The target is a 2OG-Fe(II) oxygenase from Henriciella, or possibly one domain of it.

Target sequence: MLGLFEMEVCFAVYPPGGFYDRHLDSFAGARNRVVSLVAYLNEDWEEARGGALAIWPEGAGESDAPAARIFPEPGGVVLMLSEAIPHAVEVTNEKRLGLAGWWRVNQSGMDRIDPLS

Starting minibinder sequence: MKELFIFLLRLILKLIEFIEAMKKNKKFLRKLAKKIEKEYDKHGELEVEIEFDEEDQKKLDEFLKILRKIGEELGRIFNRIKIFHEEFFKRKR

This is the structural model for those sequences.
């Protein structure tokens, strides 16, 4: 029986000026399905601070505008198929805090060791 | 198909449980945020490791238990999609 059984949790900090370009999450050296959760730990947030999570639909072109922008408001929670849904963290003007979690699917019929890329 | 919908509903309920736990524990979450900032200021790493006393560890464990339940529901969803896909292709053969 296949399912999500590997979980990784960490605390993430983006300093002022921090960002993360548009990407898809992936497990190193393997093409596993990845689901991510982010719970924002900021005490307050205003749009002027930046730091939005920008989300595109699967297969979006490089020049497409995001389909959604989610600001890291206190208590906000985002669950995302981060392997399939392109996303970015827009430049933040203030320290941006979160609890991040990832779940990976380990499929026995698909267990391979890929080189680190 | 009805099973997939039930699993999605269960997932939503667990997400709500997580959100409610966050609301119930705002004081702990503020304490956590301050610890994260302190460790970041010391080490300059985007991902930090935090050590907790016994009471704080118990609070963190409550959140981790809910996260594991979310993972279990996600596992049921992905497994059901895979089974449906295999049955669909068997019919086409």
């Amino acid at each position: 029986m296949l399912g999500l059984f590997e979980m990784e949790v960490c605390f993430a900090v983006y300093p002022p000026g921090g960002f993360y370009d548009r990407h898809l999450d992936s497990f190193a050296g393997a093409r596993n399905r990845v689901v991510s959760l982010v719970a924002y730990l900021n005490e307050d947030w205003e749009e002027a601070r930046g730091g939005a999570l920008a989300i595109w639909p699967e297969g979006a072109g490089e020049s497409d505008a995001p389909a959604a922008r989610i600001f890291p408001e206190p208590g906000g929670v985002v669950l995302m198929l981060s392997e399939a849904i392109p996303h970015a963290v827009e430049v933040t003007n203030e320290k941006r805090l979160g609890l991040a979690g990832w779940w990976r699917v380990n499929q026995s019929g698909m267990d391979r060791i890929d080189p680190l890329s | 198909m009805k099973e997939l919908f039930i699993f999605l509903l269960r997932l939503i309920l667990k997400l709500i449980e997580f959100i409610e736990a966050m609301k119930k524990n705002k004081k702990f979450l503020r304490k956590l945020a301050k610890k994260i900032e302190k460790e970041y200021d010391k080490h300059g790493e985007l991902e930090v490791e935090i050590e907790f006393d016994e009471e704080d560890q118990k609070k963190l464990d409550e959140f981790l238990k809910i996260l594991r339940k979310i993972g279990e529901e996600l596992g049921r969803i992905f497994n059901r999609i895979k089974i449906f896909h295999e049955e669909f292709f068997k019919r086409k053969r």

None of these binders has been made or assayed, so every structure and every effect on binding is a prediction.

The first variant combines the binder substitutions Y40E and V48I, for a predicted loss. In the starting design, Y40 on helix 2 rests against the target's V13 and P15, and V48, in the following loop, shares a backbone hydrogen bond with the target's F11. Glutamate puts a charge beside a nonpolar surface, which may be the trouble, but the variant cannot be placed reliably on the target and its contacts are unknown. The starting design remains the incumbent, the best so far.

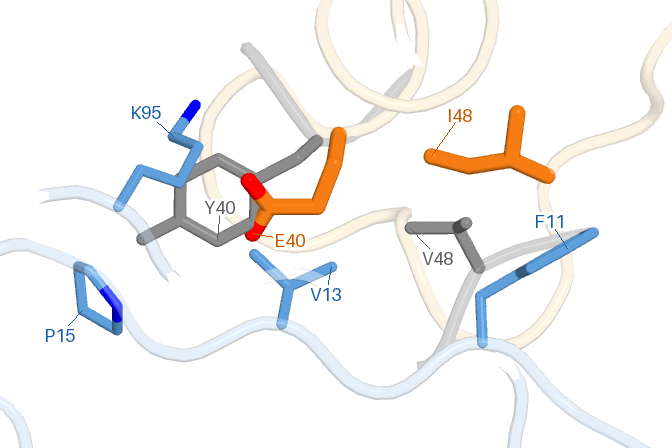
Y40E and V48I near target F11, V13, P15 and K95, with old side chains in gray, new ones in orange and target residues in blue. Dashes in these pictures mark polar contacts in a single prediction; the text counts only contacts that most of the models share.

R30F with I70L brings a large predicted loss. The binder's R30, on helix 2, lies against the target's E43, and I70, on helix 3, against the target's W103. Phenylalanine gives up a positive charge next to an acidic residue, while leucine only moves a branch. With the binding mode again uncertain, neither can be singled out, and both are dropped.

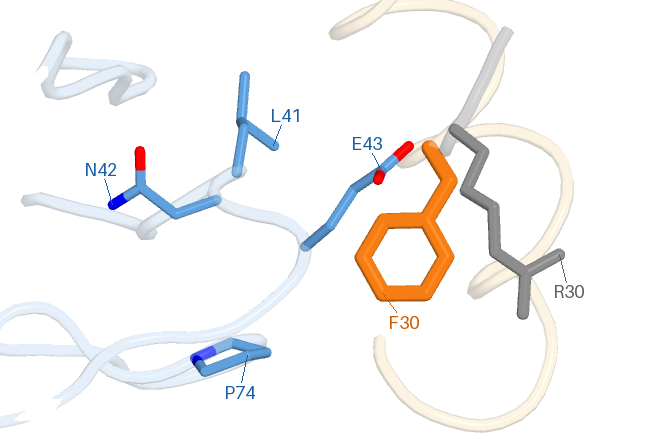
R30F with target L41, N42, E43 and P74.

Pairing F18L with F78I is computed to be unfavorable. The binder's F18, on helix 1, covers the target's A39 and V77, and F78, on helix 3, meets the target's V35. Smaller side chains may fill these hydrophobic sites less well than the rings do, though the model yields no trustworthy arrangement to check. Both phenylalanines stay.

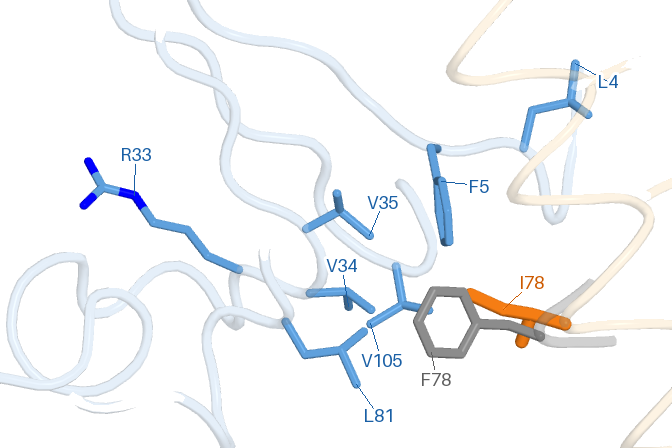
F78I among target residues including R33, V34, V35 and V105.

F52Y alone gives a predicted loss. The binder's F52 sits in the loop and leans on the target's F11, whereas tyrosine finds no lasting partner. Farther off, binder L11 loses touch with target L79. The added hydroxyl is probably a poor fit for this nonpolar spot, and F52 is retained.

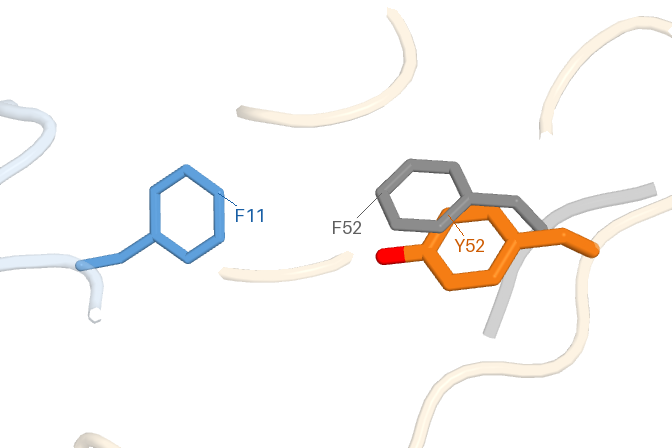
F52Y beside target F11.

Two substitutions on helix 3, I70M and K82D, together produce a predicted gain. The longer, more flexible methionine keeps isoleucine's contact with the target's W103 and also reaches its L79. At binder position 82, lysine only lay against the target's L2, while aspartate forms a salt bridge with the target's R33 and touches its M110. Better packing and better charge pairing could both contribute. This variant becomes the incumbent.

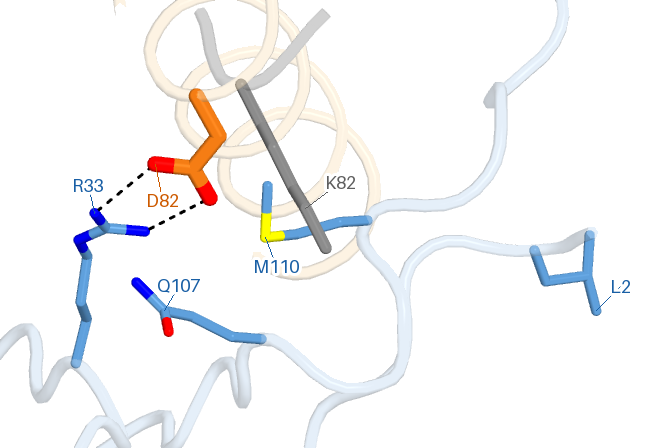
K82D with target L2, R33, Q107 and M110.

Adding F7Y and R68Y is computed to be favorable. Binder position 7, on helix 1, has no persistent target contact with either ring. On helix 3, R68 touched the target's M7, and tyrosine spans both M7 and F5, plausibly because a flat ring suits these nonpolar strand residues. Elsewhere, binder L60 gains contact with target F11, while binder Y40 loses target P15. The contacts point toward Y68, but its effect is not isolated, and both substitutions join the incumbent.

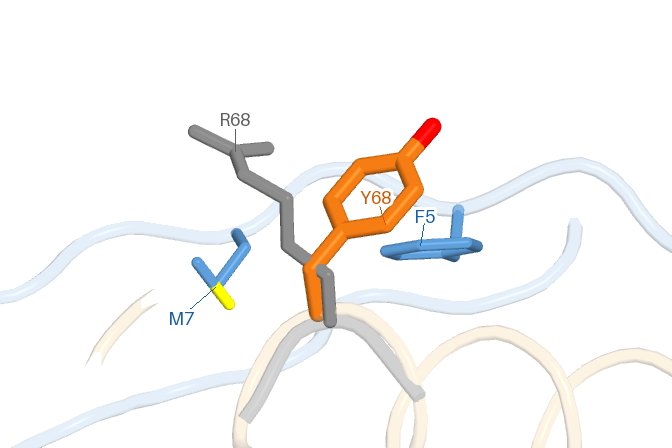
R68Y next to target F5 and M7.

L74I leaves predicted binding essentially unchanged. On the binder's helix 3, isoleucine nestles against the target's V35 and W103 just as leucine does, suggesting that the site accepts either shape of hydrophobic side chain. The incumbent keeps L74.

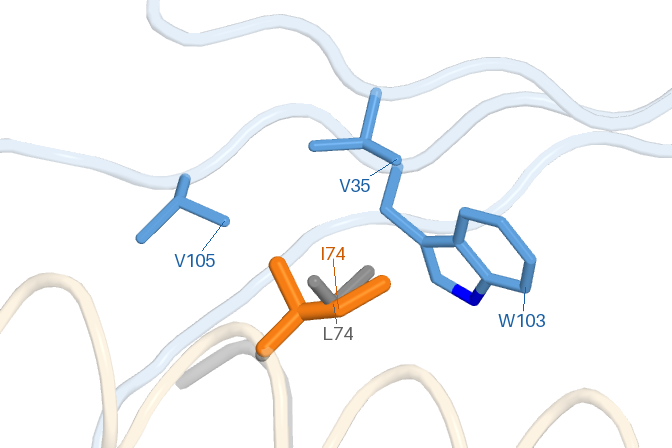
L74I with target V35, W103 and V105.

E47D with L74N is computed to be strongly unfavorable. In the binder's loop, E47 lay against the target's C10, a contact the shorter aspartate does not hold. Polar N74 leaves the target's V35 and W103 and only grazes its F5. The whole binder moves, breaking the backbone hydrogen bond from its L46 to target V13. Losing a hydrophobic anchor at 74 is a plausible cause, though E47D may contribute. Neither is kept.

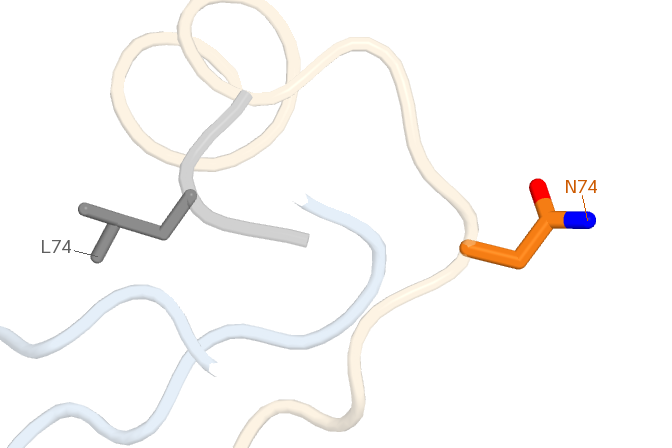
L74N, with the old binder overlaid on the new pose and no target residue near enough to draw.

A large predicted loss follows from E37K and L74P. On helix 2, lysine keeps glutamate's contact with the target's L97 but also lies against its K95, bringing like charges together. P74 abandons the target's V35 and W103 and merely brushes F5, and the binder again slips out of position. Proline lacks leucine's reach and the backbone NH that a helix needs, so it may disturb both packing and helix 3 itself. The incumbent stands.

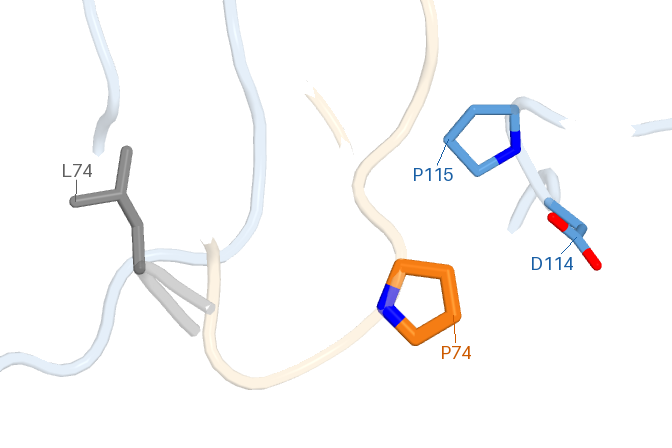
L74P with target D114 and P115, the old binder overlaid on the new pose.

The variant carrying Y40N and L67Y shows a predicted loss. The binder's Y40 lay against the target's V13 and K95; asparagine still touches V13 and hydrogen-bonds to K95. On helix 3, L67 fitted among the target's M7, L37 and W103. Tyrosine trades L37 for G101 and adds hydrogen bonds to the target backbone at E8 and W102. However, the nearby binder residues L64, Y68 and M70 lose the target's V9, F5 and L79, respectively. New hydrogen bonds may not repay disturbed packing, and the pair is discarded.

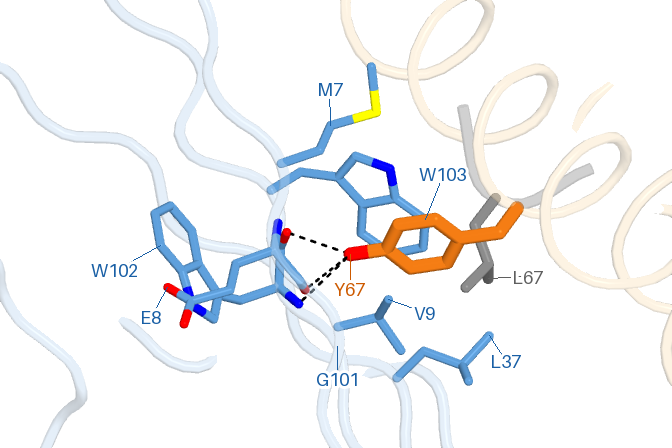
L67Y among target residues including M7, E8, L37, W102 and W103.

Reverting binder position 82 with D82K causes a large predicted loss. In the incumbent's model, the aspartate forms salt bridges with the target's R31 and R33, while lysine settles on nothing. The distant backbone hydrogen bond between binder V48 and target F11 also disappears. This substitution isolates the position and suggests that negative charge facing the arginines matters a great deal. D82 stays.

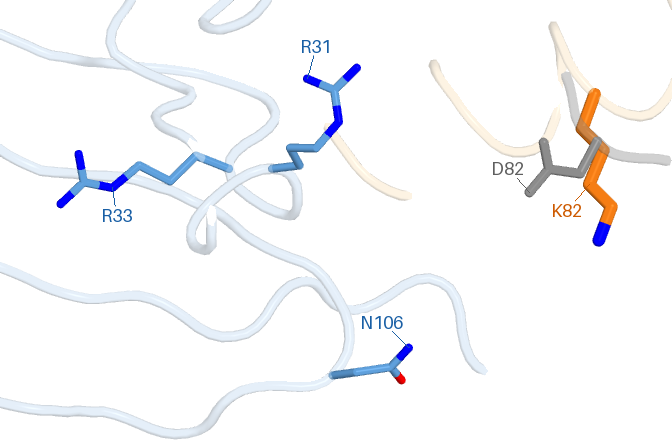
D82K near target R31, R33 and N106.

E47M together with D82W is computed to be very unfavorable. Methionine extends the binder loop's contact from the target's C10 to A12 as well. Tryptophan forfeits the salt bridges to the target's R31 and R33 and rests on its M1 instead, and binder F52 and L60 both lose target F11. Given the lysine result, the missing charge is the likelier cause. Both substitutions are set aside.

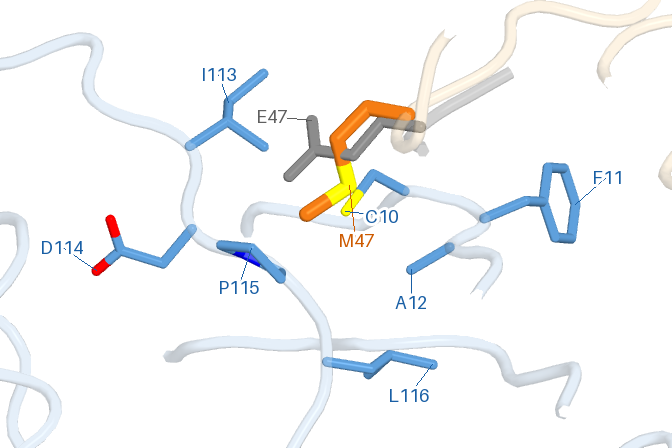
E47M with target residues including C10, F11 and A12.

On its own, L74E results in a predicted loss. Instead of packing with the target's V35 and W103, the glutamate only skims its F5, E6 and M7. The binder is displaced, and its L46 loses the backbone bond to target V13. Of the replacements tried here, only isoleucine preserves the pose, so the site appears to need a bulky hydrophobic group. L74 remains.

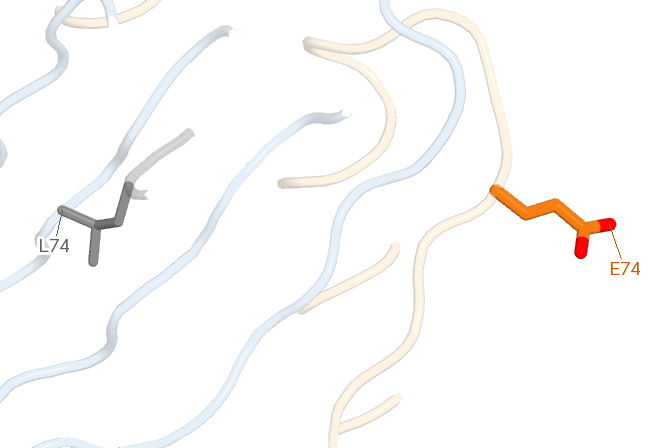
L74E, with the old binder overlaid on the new pose and no target residue close enough to show.

V48P yields a predicted gain. The binder's V48 shared a backbone hydrogen bond with the target's F11; proline gives that up and packs against the target's V13. Binder F18 also picks up target L37. Proline may stiffen the loop in a shape suited to the target strand, although the contacts alone do not explain why the trade pays. It enters the incumbent.

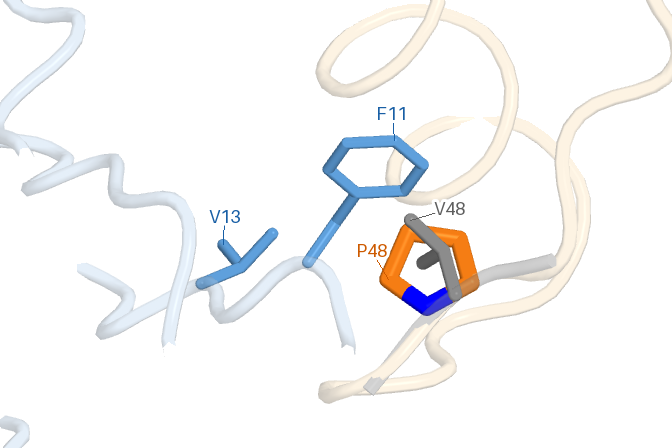
V48P beside target F11 and V13.

F89I is computed to be roughly neutral. Neither side chain at this position, near the end of the binder's helix 3, holds a contact with the target, which probably explains the indifference. The incumbent retains F89.

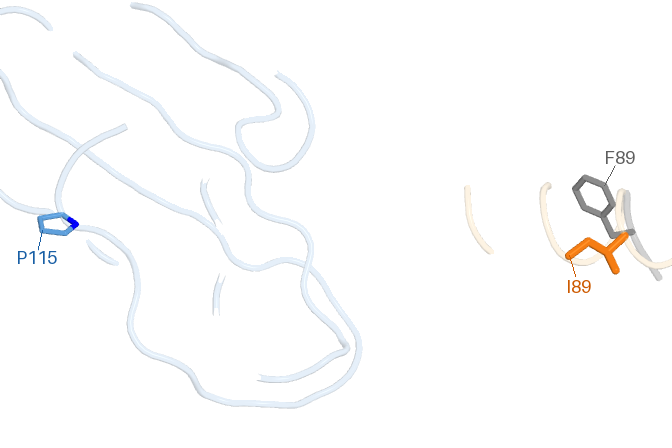
F89I with target P115.

Combining L15K and L67F leads to a large predicted loss. On helix 1, L15 lay against the target's L79, and lysine instead brings a charge near its nonpolar V77. F67 leaves the target's M7 and W103, including the backbone hydrogen bond, and sits among V9, L37, L99, A100 and G101. The binder shifts, and its F18, I19 and M22 each lose contact with the target's strands. The charge, the bulkier ring or both could be responsible, and neither is carried forward.

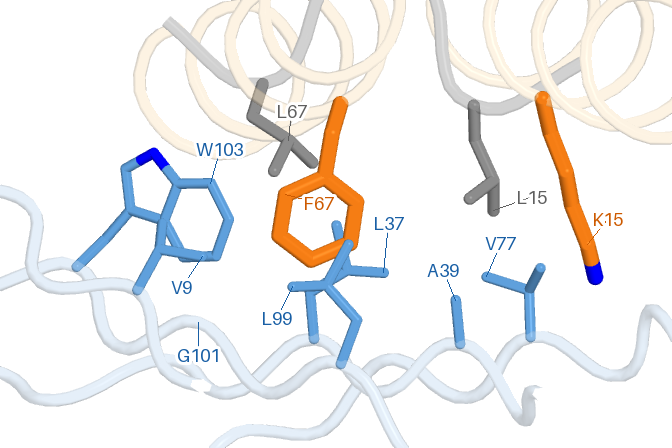
L67F and L15K among target residues including V9, L37, V77, L99 and W103.

A33G with Y40M, both on helix 2, is computed to be unfavorable. The binder's A33 only grazed the target's L41 and L97, and glycine grazes L97 alone. Methionine keeps tyrosine's contacts with the target's V13, P15 and K95, yet the adjoining binder loop loosens, as L46 and P48 let go of target V13. Glycine may weaken the helix, or the tyrosine ring may have braced the loop. The incumbent is unchanged.

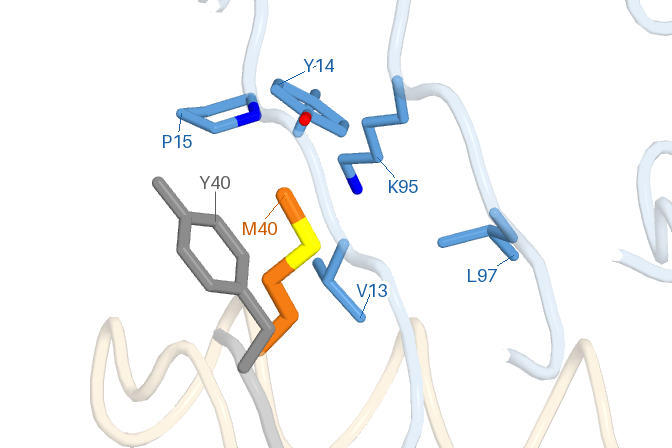
Y40M with target V13, Y14, P15, K95 and L97.

The best design overall carries F7Y, V48P, R68Y, I70M and K82D. It shows a large predicted gain over the start, with a confidently modelled interface.

Final sequence: MKELFIYLLRLILKLIEFIEAMKKNKKFLRKLAKKIEKEYDKHGELEPEIEFDEEDQKKLDEFLKILYKMGEELGRIFNRIDIFHEEFFKRKR

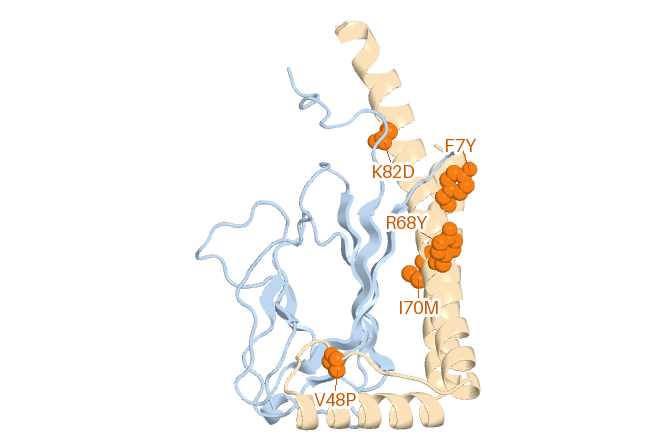
The whole final complex, with the target in pale blue, the binder in pale orange and side chains that differ from the start as orange spheres.

The predictions favor a binder that covers the target's hydrophobic strands with nonpolar side chains and pairs charges at the margins. On binder helix 3, they favor leucine or isoleucine at 74 against target V35 and W103, and an acidic residue at 82 facing target R33. In the binder loop, they favor P48 against target V13 and F52 against target F11. With less certainty, because these were changed only in pairs, they favor binder L67 and M70 around target W103, Y68 over target F5 and M7, Y40 on target V13 and P15, and hydrophobic L15, F18 and F78. Binder R30 and D41 supply modelled salt bridges to target E43 and K95.

The predictions argue most clearly against a charge at binder position 74, lysine at 82 and an added hydroxyl at 52. Paired substitutions also caution against asparagine or proline at 74, tryptophan at 82, aromatic rings at 67, lysine at 15 and glycine at 33.